User: A tyrosine on a strand, with lysines and histidines nearby, marks this site on the KH-like domain of the GTPase Der from Salmonella typhi. My starting design is a 94-residue minibinder.

Target: RRVSTAMLTRIMTMAVEDHQPPLVRGRRVKLKYAHTGGYNPPIVVIHGNQVKDLPDSYKRYLMNYFRKSLEVMGTPIRIQFKEGE

Starting binder: SKIEEYARKIEEGLEILLAIMARLRQLLEQAKAGDKNVGKEAEKLFKKGKKTRKKALKLIEKLQDKVLYTAMEDAHDDVESLFKKIMRALKKLQ

Predicted complex (target, then binder):
Amino acid sequence: RRVSTAMLTRIMTMAVEDHQPPLVRGRRVKLKYAHTGGYNPPIVVIHGNQVKDLPDSYKRYLMNYFRKSLEVMGTPIRIQFKEGE
Amino acid sequence: SKIEEYARKIEEGLEILLAIMARLRQLLEQAKAGDKNVGKEAEKLFKKGKKTRKKALKLIEKLQDKVLYTAMEDAHDDVESLFKKIMRALKKLQ
């Protein structure tokens, strides 16, 4: 029911390994760690560098990856990005 | 089991770092607004973050989990970055 930070971060890492994010303004996007942001609706918060500028196609890729990995049937998962501190 | 116990303690550590980040963000805004008195709490939180990281890394190393190791380091780097920003803001008030 509750999804740990460890699990979400592992899913994120696998998603990146399967399909790397594109360069944004010539710089590498780094996804650092992920945690829950809520459950109704399900929200995954991803912290990273240069993440606010990720293209929508990559954001959709991540959403689908989390949906598949968490076996969430028919419920959209929202992803929020937080830029590095 | 031992593995489940380690995983639970590691998750608690990550939650503590997230809570520390949230509070440090508030202190940063207070310092930017001219509050000269946030430094003591910021230092206490940073010390807590360092202890939390150290304890969690020992457990992560027992699990040999490279993903969690990197996540813990990156989370603590965010804590440290917030702390440094607070100290820089306070220096500008002097």

How do they fit together?

Expert: The structures and binding outcomes discussed here all come from computational prediction, not from measurement. The binder's helix 3 lies against that tyrosine, Y33, and reaches the target's K30, K32 and terminal E85. Helix 1 meets target S4, T5, A6, H35 and E85, and a binder loop pairs with target R10. Each mutant is built on and compared with the current lead, initially the starting design.

User: What does D74E/L82K do?

Expert: It is predicted to bind worse. On helix 3, E74 keeps the salt bridge to target K30 and adds one to K32, but the new lysine only grazes target E85, where leucine packed. Binder R25, D78 and S81 each lose a contact with E85, although binder E15 gains a bridge to target R2. The looser hold on E85 may outweigh the new bridges, but neither substitution is isolated.

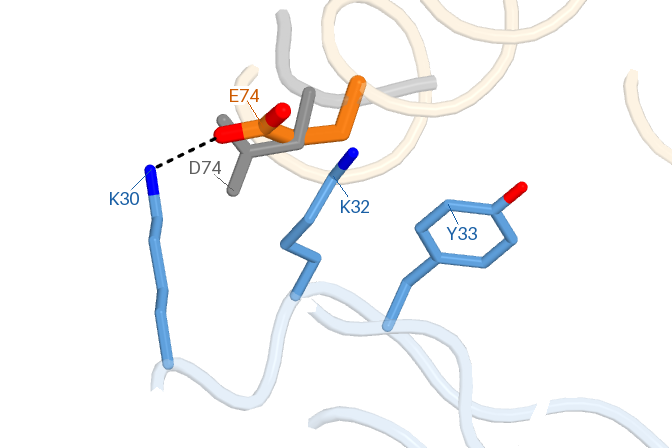
D74E beside target K30, K32 and Y33, with the old side chain gray, the new one orange and target residues blue. Each close-up shows one of several predicted models, with close polar atoms joined by dashes; some don't hold up in repeat predictions, and the text doesn't count them.

User: And L18Q, on helix 1?

Expert: The predicted effect is strongly negative. L18 rests against target H35, whereas the glutamine mutant has no reliable placement on the target. A polar amide is probably a poor replacement for nonpolar packing against that ring.

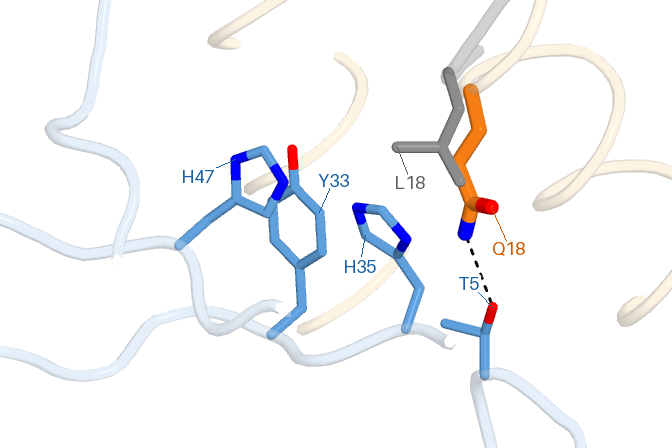
L18Q with target T5, Y33, H35 and H47.

User: How does D74P fare?

Expert: It is predicted to bind far worse. D74 bridges to target K30 and lies against K32 and Y33; with proline, no dependable complex emerges. Proline removes both the charge and a backbone hydrogen bond donor, so it may also distort helix 3.

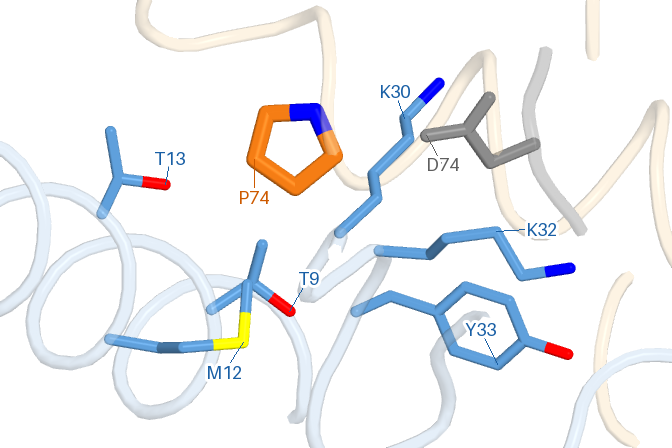
D74P laid onto the earlier design's pose, with target T9, M12, T13, K30, K32 and Y33.

User: What about L18A/L82F?

Expert: That is a large predicted loss. The leucines pack against target H35 and E85 respectively, and without them the binder's position is uncertain. Alanine may leave a gap and phenylalanine may crowd its neighbors, but their effects cannot be separated.

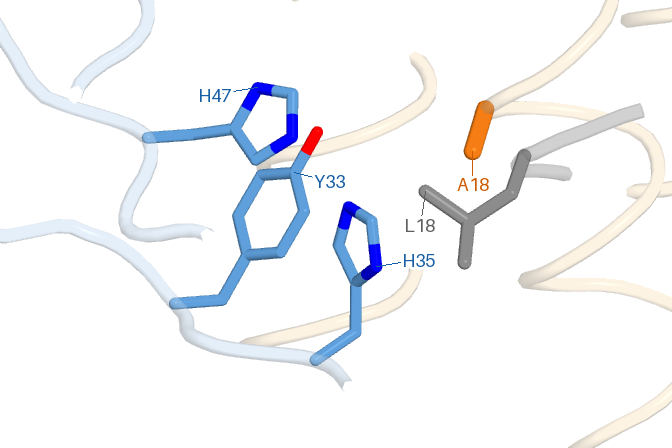
L18A with target Y33, H35 and H47.

User: What happens with D78T?

Expert: It is predicted to diminish binding sharply. From helix 3, D78 forms a salt bridge with target K32 and hydrogen bonds to Y33 and the E85 backbone. The mutant cannot be placed with confidence. Threonine branches close to the backbone, and its hydroxyl may not reach those partners.

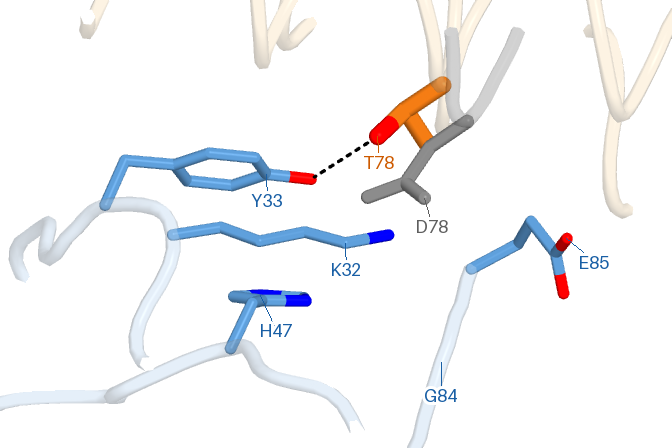
D78T with target K32, Y33, H47, G84 and E85.

User: And M21F, on helix 1?

Expert: This mutant is predicted to bind worse. Methionine just brushes target Y33, while phenylalanine presses against H47 and E85. Binder D78 stops packing against E85, and binder K85 trades its hydrogen bond to that residue's backbone for a salt bridge. The ring may make its contacts at its neighbors' expense.

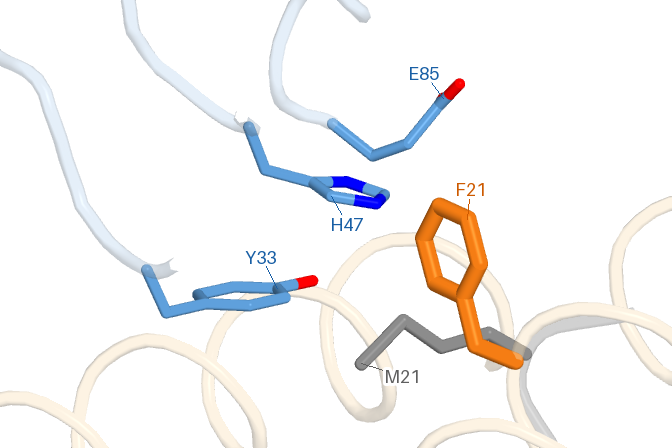
M21F with target Y33, H47 and E85.

User: What comes of D74F?

Expert: The predicted effect is negative. Phenylalanine lies against target K30, K32 and Y33 but cannot form aspartate's salt bridge to K30, and binder A75 loses contact with Y33. Beside these lysines, added bulk seems a poor exchange for a compact acid.

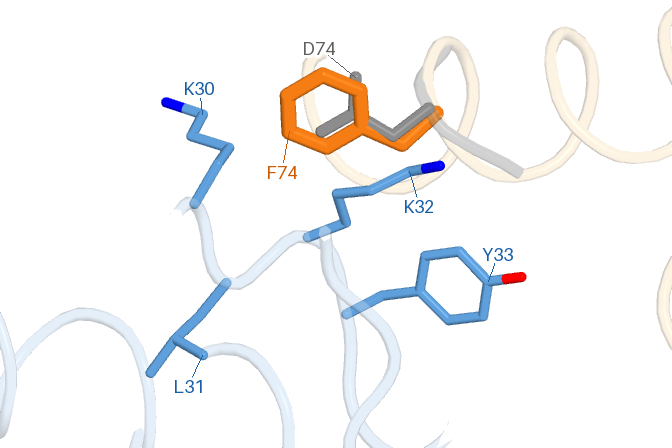
D74F with target K30, L31, K32 and Y33.

User: Does H76F change anything?

Expert: Predicted binding is about the same. Neither side chain makes a lasting target contact from this helix 3 position, which probably explains the indifference. The substitution is not kept.

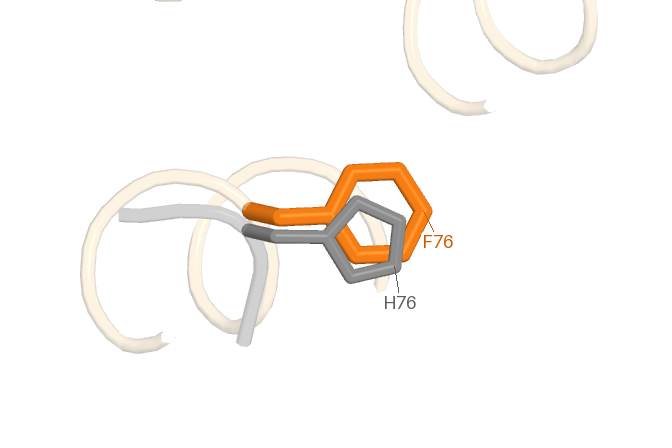
H76F, with no target residue close enough to be drawn.

User: How about L14H?

Expert: The predicted effect is neutral, so leucine stays. Both residues pack against target T5 from helix 1, suggesting that this contact accepts more than one shape.

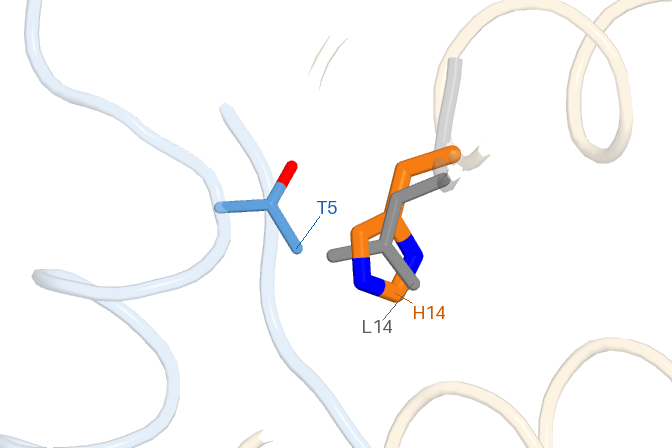
L14H with target T5.

User: What does D65K do in the loop?

Expert: It is predicted to bind much worse. D65 forms a salt bridge with target R10, and the lysine mutant finds no convincing docking arrangement. Reversing the charge presumably turns attraction into repulsion.

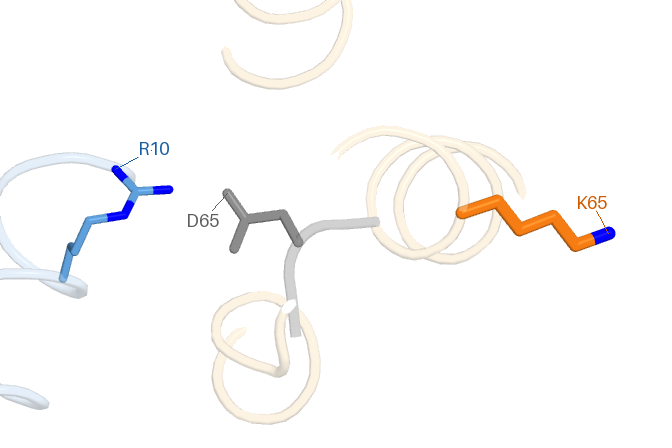
D65K laid onto the earlier design's pose, with target R10.

User: And E11N/L14F?

Expert: The pair is predicted to bind better and becomes the current lead. On helix 1, N11 retains glutamate's packing against target S4 and its hydrogen bond to the A6 backbone, but gives up the contacts with T5. F14 packs against T5, as leucine does. Elsewhere, binder R25 gains packing against target K82, while binder V67 loses target T9. The broader ring may cover T5 better, but the contacts do not clearly explain the result, and neither substitution can take the credit alone.

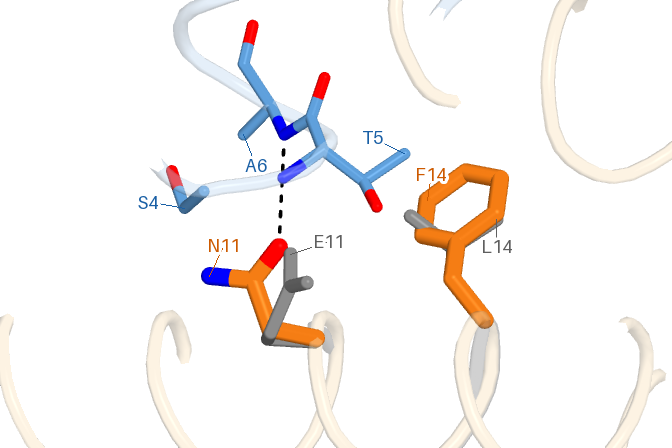
E11N/L14F with target S4, T5 and A6.

User: What is the effect of A71K/D78S?

Expert: It brings a large predicted loss, with no trustworthy bound arrangement. In the current lead, A71 on helix 3 lightly touches target T9, K32 and Y33, while D78 bonds to K32, Y33 and the E85 backbone. Lysine may be too long for its space, serine too short for its partners, or both.

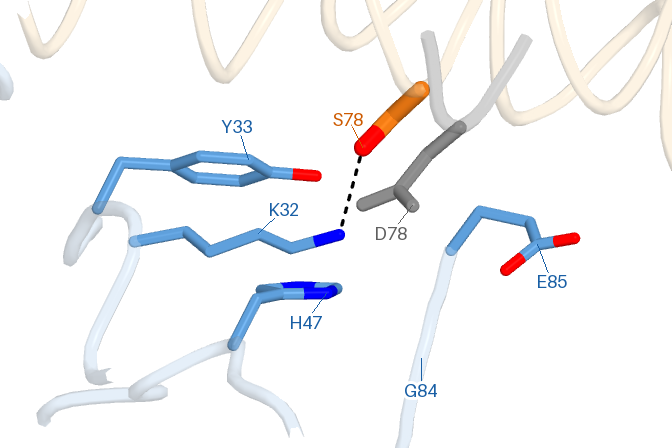
D78S with target K32, Y33, H47, G84 and E85.

User: How does L18F compare?

Expert: It is predicted to diminish binding. Phenylalanine keeps leucine's contact with target H35 and adds T5 and Y33, and binder V67 regains T9. However, binder M21, which packs against Y33 in the current lead, loses that contact, and binder R25 stops packing against target K82. The larger ring may disturb the fit around it.

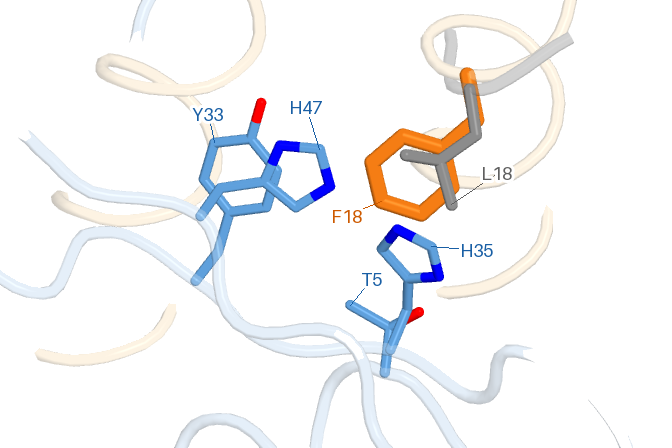
L18F with target T5, Y33, H35 and H47.

User: And L18K?

Expert: The predicted effect is strongly negative. Lysine still lies against target H35 and adds a hydrogen bond to the T36 backbone, but binder N11 loses its bond to target A6, and binder R25 its packing against target K82. Partly burying a charge may cost more than the new bond returns. Together, the variants here suggest a preference for a medium-sized, nonpolar side chain.

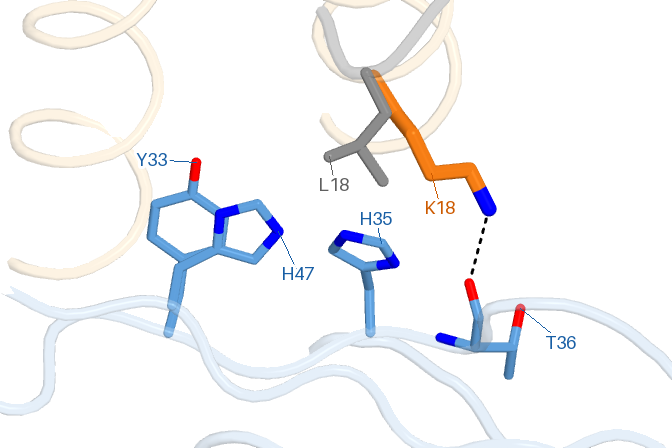
L18K with target Y33, H35, T36 and H47.

User: What about L82R?

Expert: It is predicted to bind far worse. L82 sits against target E85, and with arginine the binding geometry becomes uncertain. Although arginine could in principle pair with glutamate, this position seems to depend on leucine's shape and nonpolar surface.

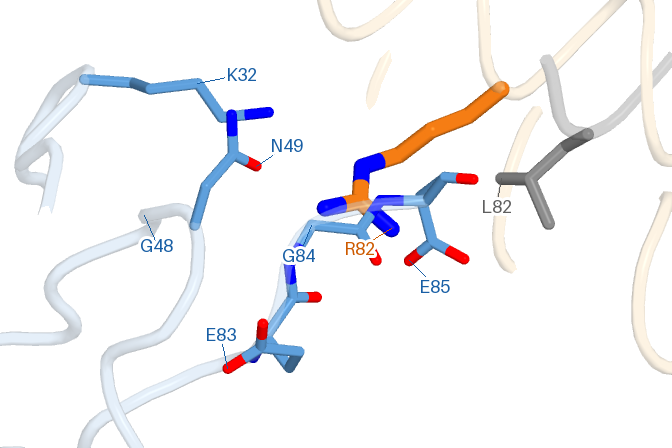
L82R laid onto the earlier design's pose, with target K32, G48, N49, E83, G84 and E85.

User: How does R25V turn out?

Expert: It is a predicted loss. From helix 1, R25 bridges to target E85 and packs against target K82 despite their like charges. Valine holds neither contact. Binder K85 picks up a salt bridge to E85, but that and the relief from repulsion apparently do not make up for arginine's reach.

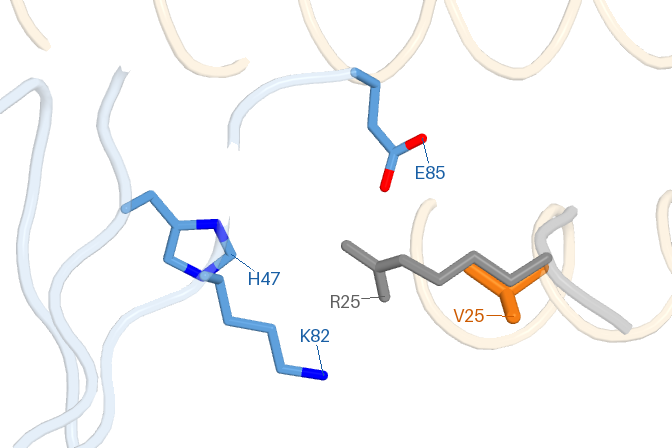
R25V with target H47, K82 and E85.

User: What happens with L82H?

Expert: It is predicted to diminish binding greatly. Histidine does not maintain leucine's contact with target E85. Binder R25 also loses its bridge to E85 and its packing against target K82, and binder D78 loses its bond to the E85 backbone. Leucine may help seat the target's tail where these polar partners can reach it.

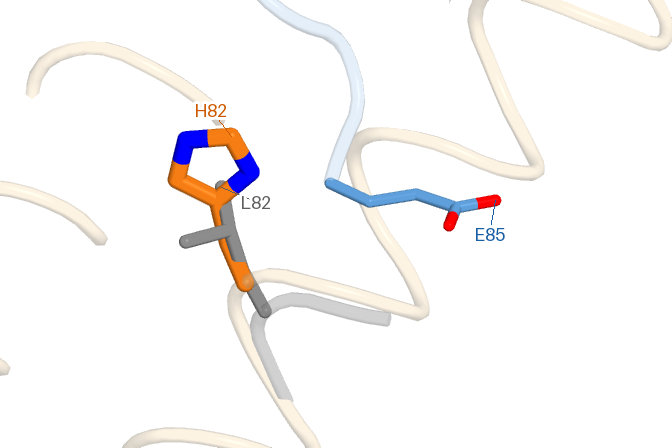
L82H with target E85.

User: And A7E?

Expert: It is predicted to boost binding and is carried into the current lead. Alanine makes no sustained target contact from this spot on helix 1, whereas glutamate forms a salt bridge with target R10. Binder D65 keeps its own bridge to R10, so the likely benefit is a second acidic partner for the arginine without sacrificing existing contacts.

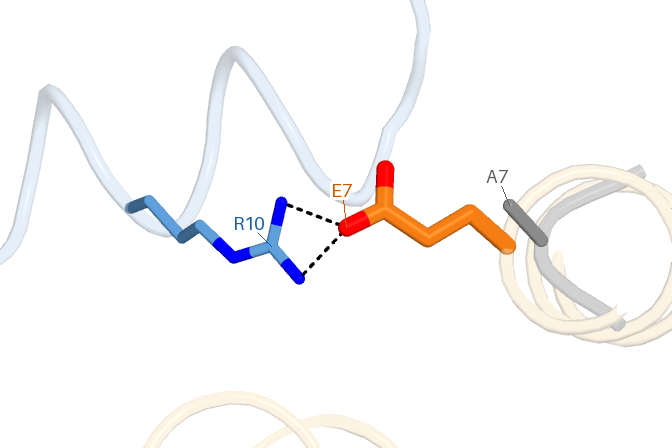
A7E with target R10.

User: What does A75L/D78N do?

Expert: Predicted binding is essentially unchanged, so the current lead stands. L75 packs against target Y33, as alanine does. N78 loses the bridge to target K32 but keeps the hydrogen bond to Y33, and bonds to the backbone of G84 instead of E85. Binder M21 shifts from Y33 to E85, while binder R25 and S81 change how they bond to E85. Aspartate's shape and hydrogen bonding may matter more here than its charge, though L75 could be compensating.

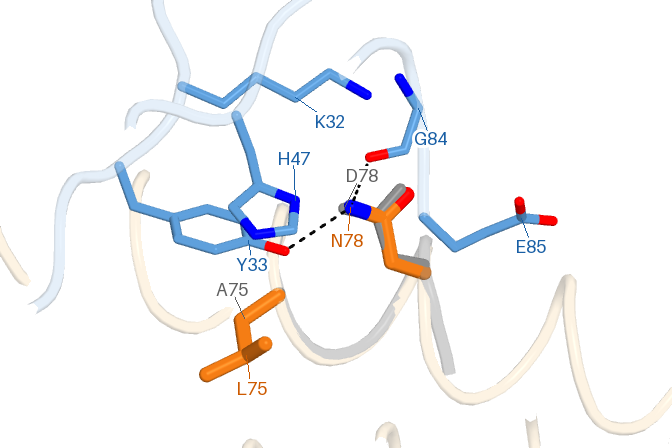
A75L/D78N with target K32, Y33, H47, G84 and E85.

User: Which design is best overall?

Expert: The one carrying A7E/E11N/L14F. It is predicted to bind far better than the starting design, and its interface is modelled with confidence.

Final binder: SKIEEYERKINEGFEILLAIMARLRQLLEQAKAGDKNVGKEAEKLFKKGKKTRKKALKLIEKLQDKVLYTAMEDAHDDVESLFKKIMRALKKLQ

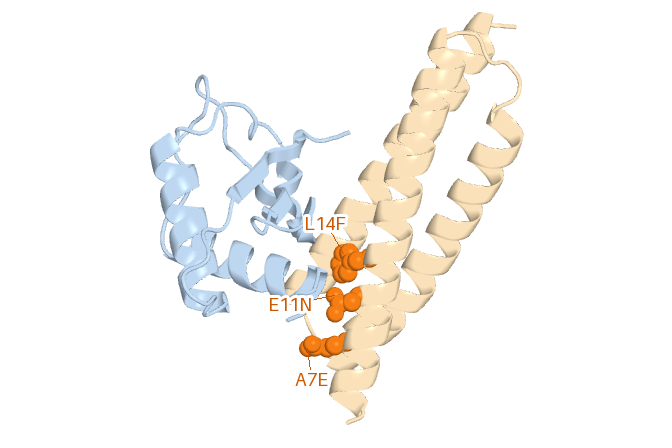
The whole final complex, with the target pale blue, the binder pale orange and the side chains changed by A7E/E11N/L14F as orange spheres.

User: So what does this target want from a binder?

Expert: The predictions favor acids facing its basic residues: binder E7 and D65 at target R10, and binder D74 at target K30. At binder position 78, they favor a side chain able to hydrogen bond to both Y33 and the backbone of the target's tail. Aspartate does this, and asparagine is tolerated alongside A75L. Near target S4, T5 and A6, binder N11 and F14 are favored as a pair.

They also favor leucine at binder positions 18 and 82, against target H35 and E85, with flexible M21 beside target Y33 and the long R25 reaching E85.

They argue against polar or charged replacements for those leucines, aromatic bulk at binder positions 18, 21 and 74, proline at 74, threonine at 78, a short side chain like valine at 25 and a positive charge at 65. Several mutants add contacts yet are predicted to bind worse, so weigh each new contact against what it displaces, especially around target Y33 and E85.